The target is the ribonuclease P protein component from Bacteroidota.

Target sequence: MRTTFKAYERLKREQHIDTLFRTGKAFSFSPVRFLYIVVPRADAADAPVMAGFSVPKKKFRKSVHRHRITRLLREAWRLHKHRIYTTLPPDKQIHLFIIYNSTEMPDYKTIEDAVVKGIDFLGMRDKE

Starting nanobody, numbered sequentially along the chain: EVQLVESGGGLVQAGGSLRLSCVASGITGNLDAMAWYRQPPGNERDWVATILDDITRYADSVKGRFTVSRDNAKNTLYLQMNSLEPEDTATYYCWDMLREIWGQGTLVTVSS

Co-folded model of the target and the binder:
């Protein structure tokens, strides 16, 4: 399966991030924390999920380590996001922030397992 | 059963400071995803600040004046409020985002 992660799928706007921290719901599958909100999707051409990633500077002061963890998170998301894209109702959109919350450098398998669990959890909560 | 109890509210003059505490009891684990809200008299509950892991975010009206923090050894969330204004008068609540529980609230009154 060929997968991409394009600009319109990225959560970048500060006002959307602030709204997410103001009203969002949180859950975790260690070592990853998820913060999300479900919003209306005004146009079918809009992305089903807008996703952002964070690695705390306090836990990883070297930028090369933060960039590596961010790449692992983004790759896991890119490869598995179809699991929620195909089940999300066409009139709904998810704004999602994916946060690494451990002091240990992860391997990809650890990140992938957590991201897949998070995606599947979102699918169950959305079917309400 | 987990409970959140706020304290530290009271009457303070404009320009003053207060530190609110929110003590969690009956928990297993940390206060990793917490927020402060406030409800001014006769108004809806407004967001003040969130602390999620190492990330803090603040409402524009309190940026630079308020600081959220926590002490996991004491199971306590804090809100340091400086340069208080009469518009900060409200009942302040803590919210545990992961456990989805509210505290009972503590009243802050700022006089001019």
């Amino acid at each position: 399966m060929r997968t991409t992660f394009k600009a319109y799928e990225r959560l970048k706007r500060e006002q959307h991030i602030d709204t997410l921290f103001r009203t969002g719901k949180a859950f975790s599958f260690s070592p990853v924390r998820f913060l999300y909100i479900v919003v209306p999707r005004a146009d079918a051409a809009d992305a089903p999920v807008m996703a952002g990633f964070s690695v705390p500077k306090k836990k990883f002061r070297k930028s090369v380590h933060r960039h590596r963890i961010t790449r692992l998170l983004r790759e896991a998301w890119r490869l598995h996001k179809h699991r929620i894209y195909t089940t999300l109702p066409p009139d709904k959109q998810i704004h999602l922030f994916i946060i690494y919350n451990s002091t240990e450098m992860p391997d990809y398998k650890t990140i992938e397992d957590a991201v897949v669990k998070g995606i599947d959890f979102l699918g169950m909560r959305d079917k309400e | 059963e987990v409970q959140l109890v706020e304290s530290g509210g009271g009457l303070v003059q404009a320009g003053g400071s207060l530190r609110l505490s929110c003590v969690a009891s009956g928990i297993t684990g940390n206060l990793d995803a917490m927020a402060w809200y406030r409800q001014p008299p006769g108004n809806e509950r407004d967001w003040v600040a969130t602390i999620l892991d190492d990330i803090t975010r603040y409402a524009d009206s309190v940026k630079g004046r308020f600081t959220v923090s926590r002490d996991n050894a004491k199971n306590t969330l804090y809100l340091q409020m400086n340069s208080l204004e009469p518009e900060d008068t409200a009942t302040y609540y803590c919210w545990d985002m992961l456990r989805e529980i509210w505290g009972q609230g503590t009243l802050v009154t700022v006089s001019s």

All structures and binding changes here are computed predictions for each variant, not measurements.

The first step combines R57S in the binder's CDR2 with L98M in CDR3. R57 forms salt bridges with the target's E14 and D18 and rests on its F21, while L98 lies against the target's A26 and F27. Compared with the starting design, the pair is predicted to produce far looser binding. The variant cannot be placed reliably. Serine lacks arginine's charge and reach, a plausible cause, though L98M may contribute.

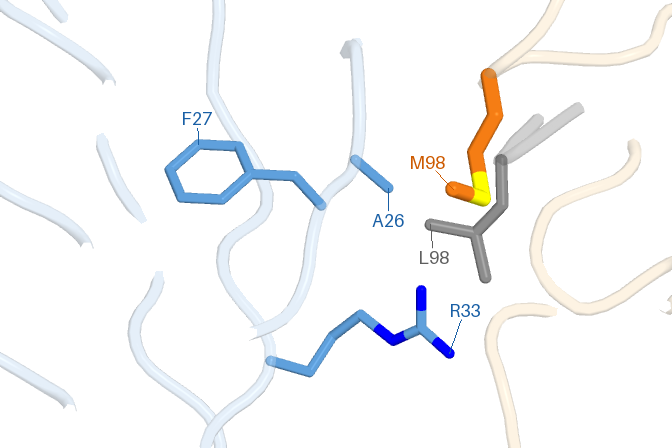
L98M beside the target's A26, F27 and R33, with the old side chain gray, the new one orange and target residues blue. Each close-up shows one of several predicted models, with close polar atoms joined by dashes; the text goes by what most predictions agree on, which may be fewer bonds.

Next is A33N in CDR1, where the binder's alanine has no consistent contact with the target. The predicted binding call is weakened relative to the running best. No dependable complex emerges, and the contacts do not explain why.

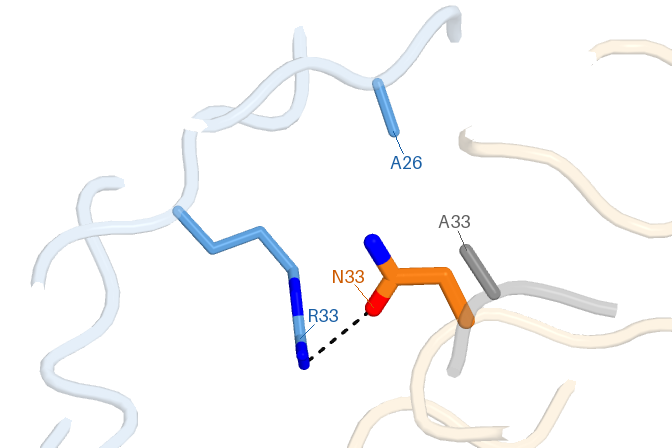
The binder's A33N near the target's A26 and R33.

D32Y in CDR1 comes together with L98Y. D32 lies against the target's R33 in a salt bridge, and L98 touches A26 and F27. The computed consequence for complex formation is a large loss. The binding mode becomes uncertain, and the effects of the two tyrosines cannot be separated.

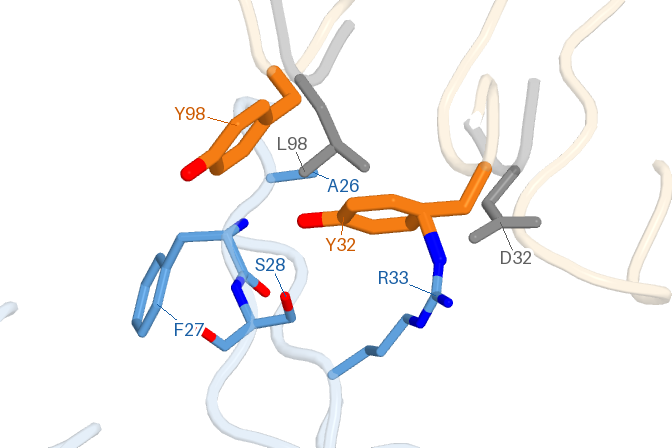
L98Y and D32Y with the target's A26, F27, S28 and R33.

D54M replaces a CDR2 aspartate that sits against P56 and K58 in a target loop. In silico, affinity declines relative to the running best. The methionine variant finds no clear placement. A longer, greasy side chain may be a poor match for this lysine-rich loop.

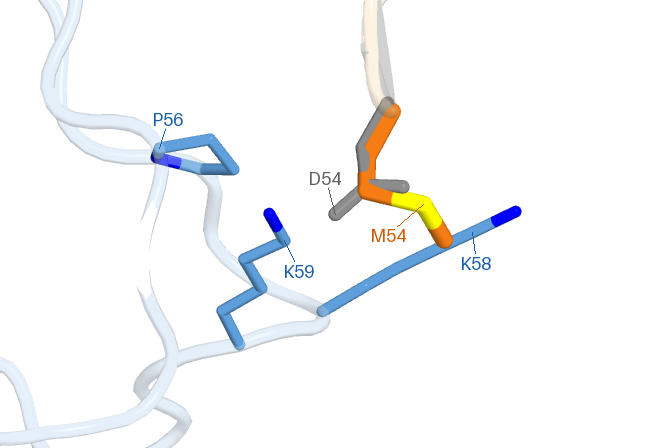
D54M beside the target's P56, K58 and K59.

The next step pairs D32S with T50E. D32 is paired with the target's R33, and T50, in CDR2, hydrogen-bonds to the backbone of the target's F21. Against the running best, these edits give much looser predicted binding. The complex is poorly defined. Glutamate cannot donate a hydrogen bond as threonine does, and serine gives up the salt bridge, so either edit could be responsible.

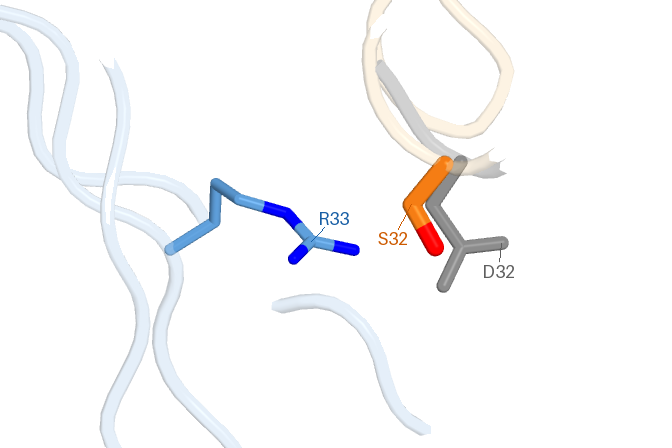
D32S near the target's R33, with the variant overlaid on the earlier design's pose.

D54Q puts a neutral amide in place of the aspartate that touches the target's P56 and K58. Predicted binding is greatly weakened relative to the running best. Again no orientation is trustworthy. Glutamine is polar and methionine is not, so their shared extra length may be what this site dislikes.

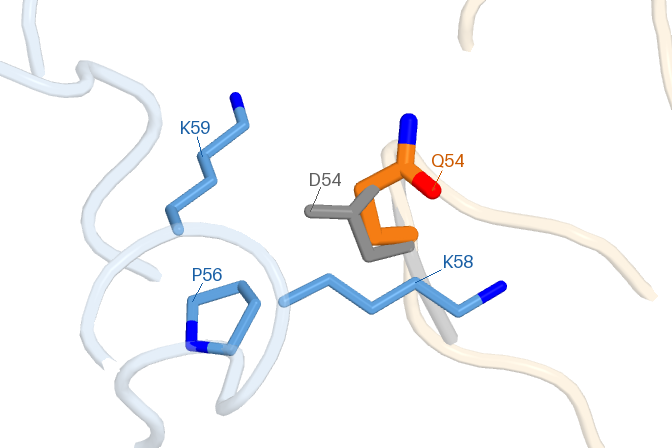
D54Q beside the target's P56, K58 and K59.

D53H alters the neighboring CDR2 aspartate, which also forms a salt bridge with the target's R33. The modelled effect on complex formation is a large loss. The variant has no settled position on the target. Histidine is bulkier and cannot offer the arginine a negative charge, which probably matters.

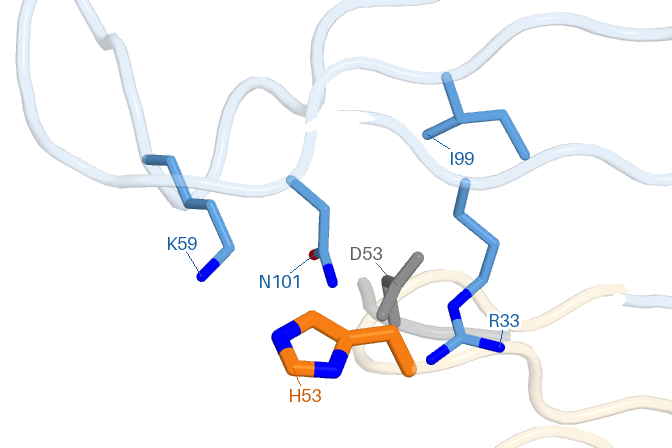
D53H among the target's R33, K59, I99 and N101.

D53T swaps that same partner of R33 for a small, neutral residue. In silico, affinity falls below the running best, though less steeply than with histidine. The placement remains uncertain. With both a small and a large replacement losing ground, the carboxylate itself appears to count.

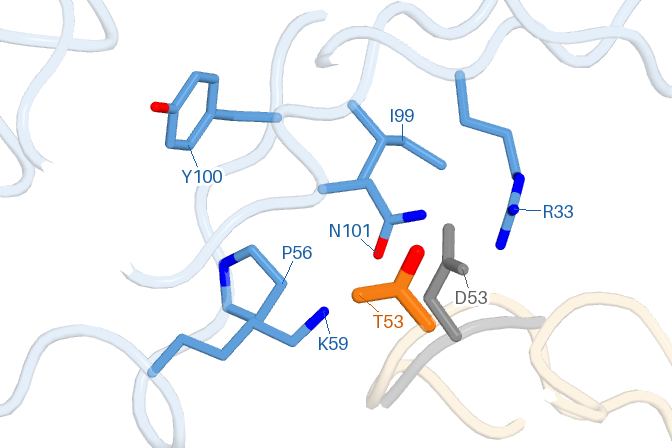
D53T with the target's R33, P56, K59, I99, Y100 and N101.

R57G removes the side chain that reaches the target's E14, D18 and F21. Compared with the running best, it is predicted to produce far looser binding. No credible complex forms. This edit stands alone, so it supports the inference that R57 anchors the binder to the acidic face of that helix, although glycine may also loosen the binder's backbone.

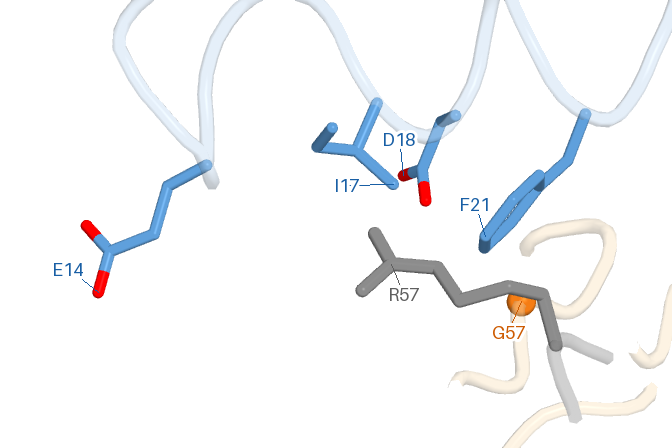
R57G opposite the target's E14, I17, D18 and F21.

D32F exchanges the CDR1 aspartate paired with the target's R33 for an aromatic ring. The predicted binding call is improved, and D32F is carried forward in the new running best. F32 spreads across the target's A26, F27 and S28 while still touching R33. Elsewhere, the binder's L52 reaches I99, D53 presses against R33 and hydrogen-bonds to N101, and M97 stops packing against A26. Covering this strand seems worth more than the lost salt bridge, perhaps because D53 still balances the arginine's charge.

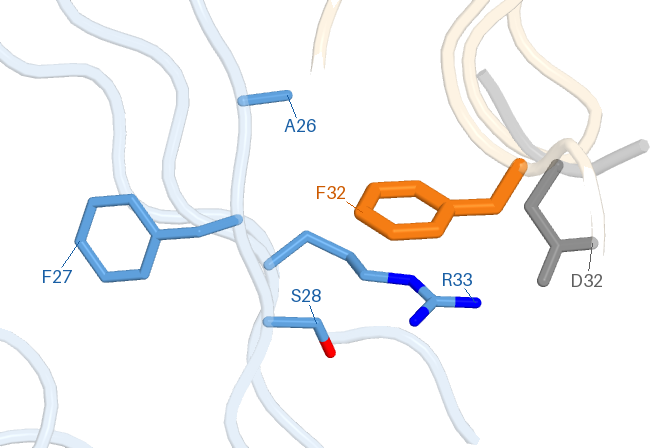
D32F against the target's A26, F27, S28 and R33.

R57H is then combined with M97V in CDR3. In the running best, R57 pairs with the target's D18 and lies on F21, while M97 touches G24 and makes a backbone-to-backbone hydrogen bond with A26. For complex formation, the prediction is a large loss. The variant's placement is unreliable. Losing the arginine would fit the earlier steps, but valine's own effect is unknown.

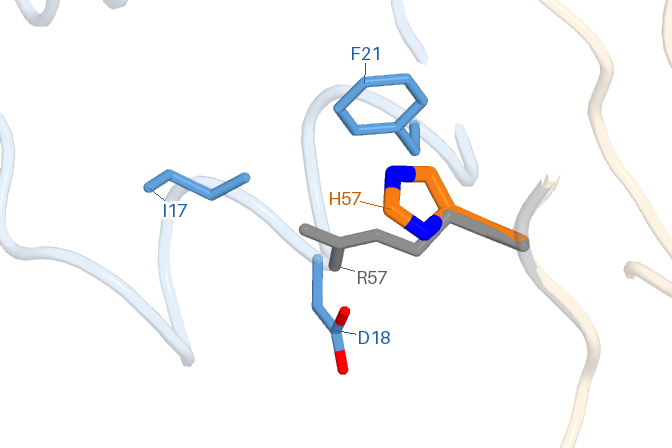
R57H near the target's I17, D18 and F21, with the variant overlaid on the earlier design's pose.

The following step joins L52F in CDR2 with L98V. L52 nestles among the target's F21, R33, L35 and I99, and L98 now touches F27. In silico, affinity improves over the running best, and both edits are kept. F52 retains the leucine's partners and adds A26 and F34, V98 touches A26 instead of F27, and the binder's D54 loses a salt bridge with K59. The larger ring plausibly fills this mostly hydrophobic surface better, but neither edit is tested alone.

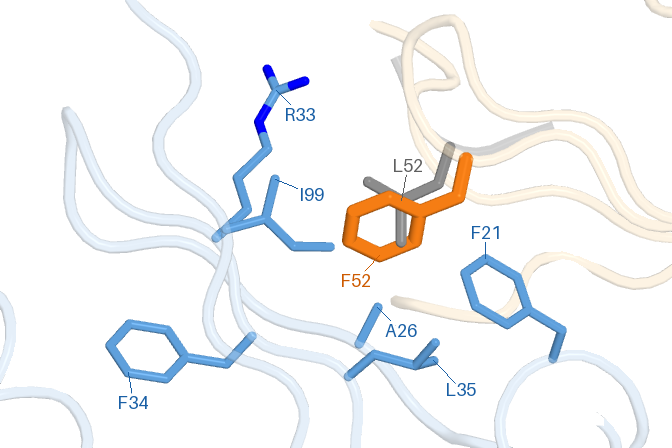
L52F among the target's F21, A26, R33, F34, L35 and I99.

F32S and D53A come together. F32 covers the target's A26, F27, S28 and R33, and D53 lies against R33 in a salt bridge. Relative to the running best, the pair produces far looser modelled binding. S32 only grazes R33, and A53 makes scant contact with R33 and N101, although D54 regains its bridge to K59. Stripping both the ring and the charge from around R33 is the likely cause.

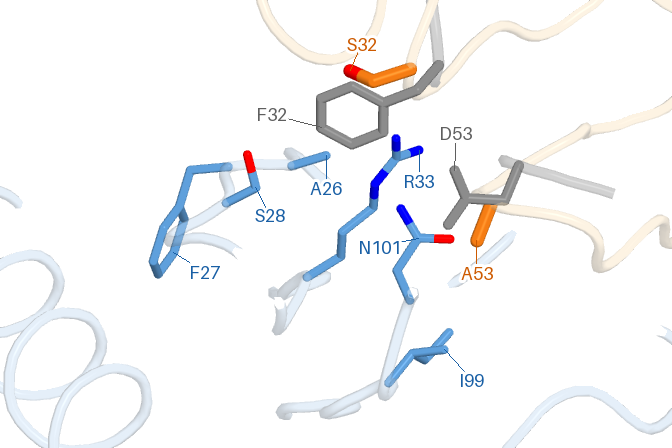
F32S and D53A with the target's A26, F27, S28, R33, I99 and N101.

F32E replaces the ring lying across the target's A26, F27, S28 and R33 with an acid. The predicted binding call is sharply weakened relative to the running best. No well-defined complex results. Glutamate could in principle pair with R33, so this suggests that nonpolar coverage is more useful here than charge.

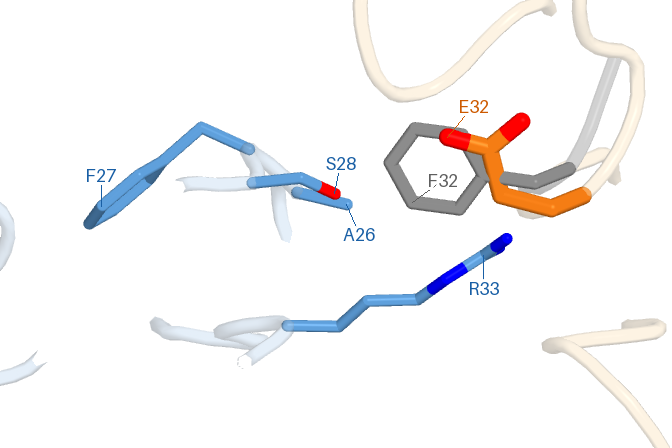
F32E beside the target's A26, F27, S28 and R33.

F32Y adds a hydroxyl to that same ring, and it comes with V98M, where valine touches the target's A26. The computed consequence for the complex is a large loss. Y32 hydrogen-bonds to the backbone of F27 and S28 but keeps its packing only with R33, while M98 still touches A26. The hydroxyl may pull the ring off the strand, though the methionine could share the blame.

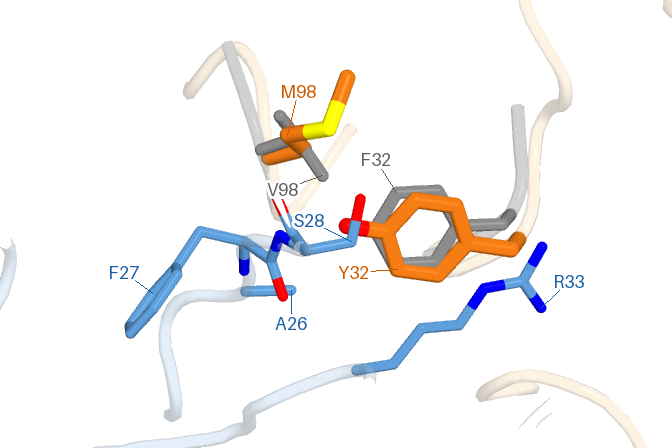
F32Y and V98M with the target's A26, F27, S28 and R33.

R57H returns, this time with M97Y. R57 bridges to the target's E14 and D18 and rests on F21, and M97 touches G24 and bonds to the backbone of A26. In silico, affinity drops far below the running best. The binder's position is again unresolved. The missing arginine could suffice to explain this, so little is learned about tyrosine at 97.

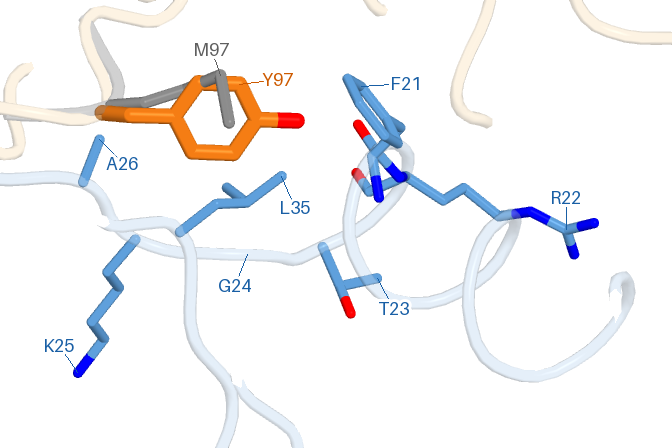
M97Y near the target's F21, R22, T23, G24, K25, A26 and L35, with the variant overlaid on the earlier design's pose.

I55F enlarges a CDR2 residue that, in the running best, touches only the target's F21. This edit is predicted to produce tighter binding and joins the running best. F55 keeps F21 and extends to the target's S54, P56, F97 and I99. The binder's F52 also reaches F97, N30 hydrogen-bonds to R33, and D53 gains a salt bridge with K59. The ring probably fills hydrophobic space that isoleucine leaves open.

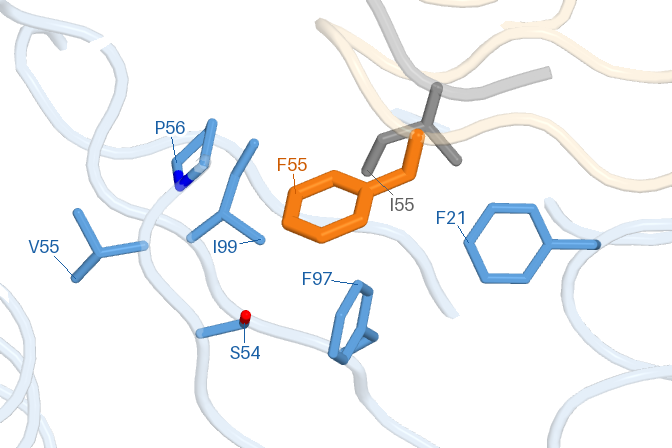
I55F among the target's F21, S54, V55, P56, F97 and I99.

A33F is paired with F55R. The binder's A33 just brushes the target's A26, while F55 sits among F21, S54, P56, F97 and I99. Predicted binding is much weakened relative to the running best. The variant lacks a convincing placement. Arginine would bring charge into a largely nonpolar site, and a ring at 33 might crowd the binder itself, but the two effects are not separated.

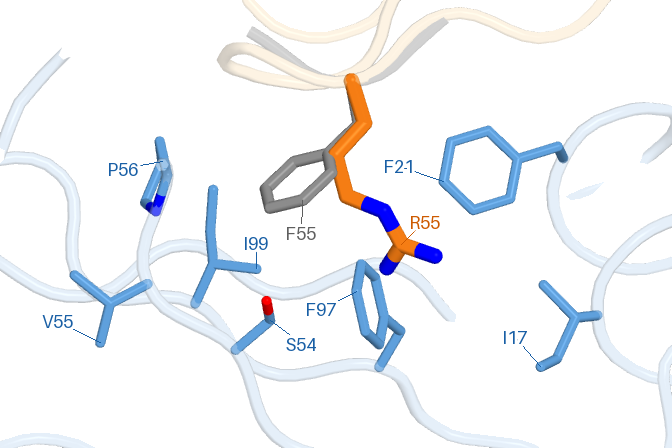
F55R near the target's I17, F21, S54, V55, P56, F97 and I99, with the variant overlaid on the earlier design's pose.

D54S shortens the aspartate that touches the target's P56 and K58 and currently forms a salt bridge with K59. The modelled consequence for complex formation is essentially no difference, and D54 stays. S54 makes only faint contact with P56 and K58. The charge therefore looks dispensable in this design, consistent with length being the trouble for methionine and glutamine, although those were tried on the starting design.

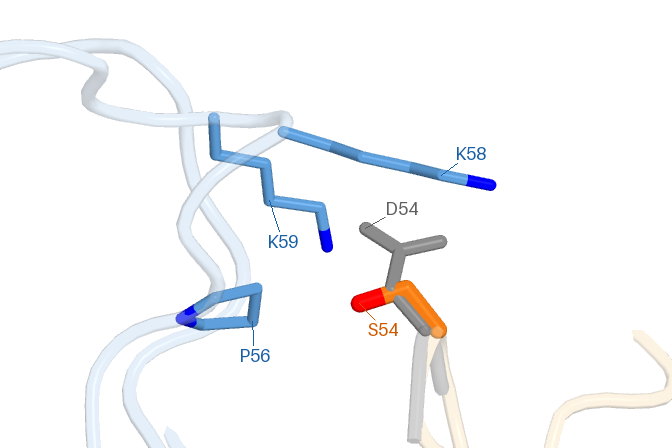
D54S beside the target's P56, K58 and K59.

The best design overall carries D32F, L52F, I55F and L98V. Its modelled interface is well defined, and it is predicted to bind far better than the starting nanobody.

Final sequence: EVQLVESGGGLVQAGGSLRLSCVASGITGNLFAMAWYRQPPGNERDWVATIFDDFTRYADSVKGRFTVSRDNAKNTLYLQMNSLEPEDTATYYCWDMVREIWGQGTLVTVSS

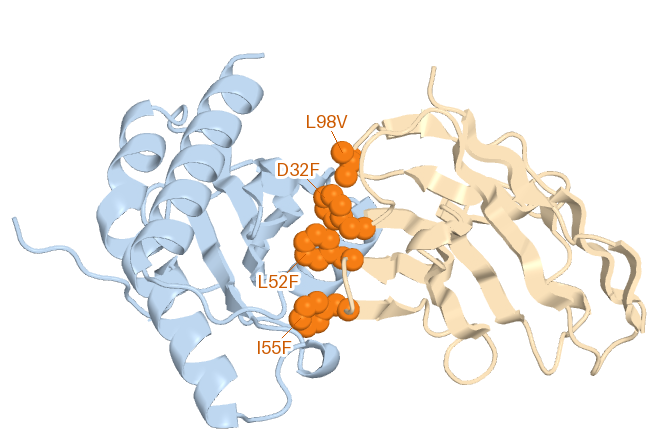
The whole final complex, with the target pale blue, the binder pale orange and side chains that differ from the start as orange spheres.

The predictions favor aromatic coverage of the target's nonpolar surface, flanked by well-placed charges. Phenylalanine at binder position 32 covers the target's A26 to S28 and R33, and phenylalanine at 55 fills the site around the target's F21, P56, F97 and I99. Each is supported by a single edit. F52 lies between them on F21 and L35, though its gain is shared with L98V.

The favored charges are arginine at binder position 57, facing the target's E14 and D18, and aspartate at 53, facing R33 and K59. Every variant that replaces either has weaker predicted binding. Position 54 appears to need only a short side chain, aspartate or serine. The final model also has the binder's Y37, T50 and M97 bonding to the target backbone at R22, F21 and A26, W47 against R22, and E100 paired with K25 and R125, though none of these binder residues is tested alone.

The predictions argue against glutamate at binder position 32, long side chains at 54 and asparagine at 33. Serine or tyrosine at 32, arginine at 55, phenylalanine at 33, glutamate at 50, replacements of M97, and methionine or tyrosine at 98 also call for caution, but they appear only in paired edits, so their individual costs are unknown.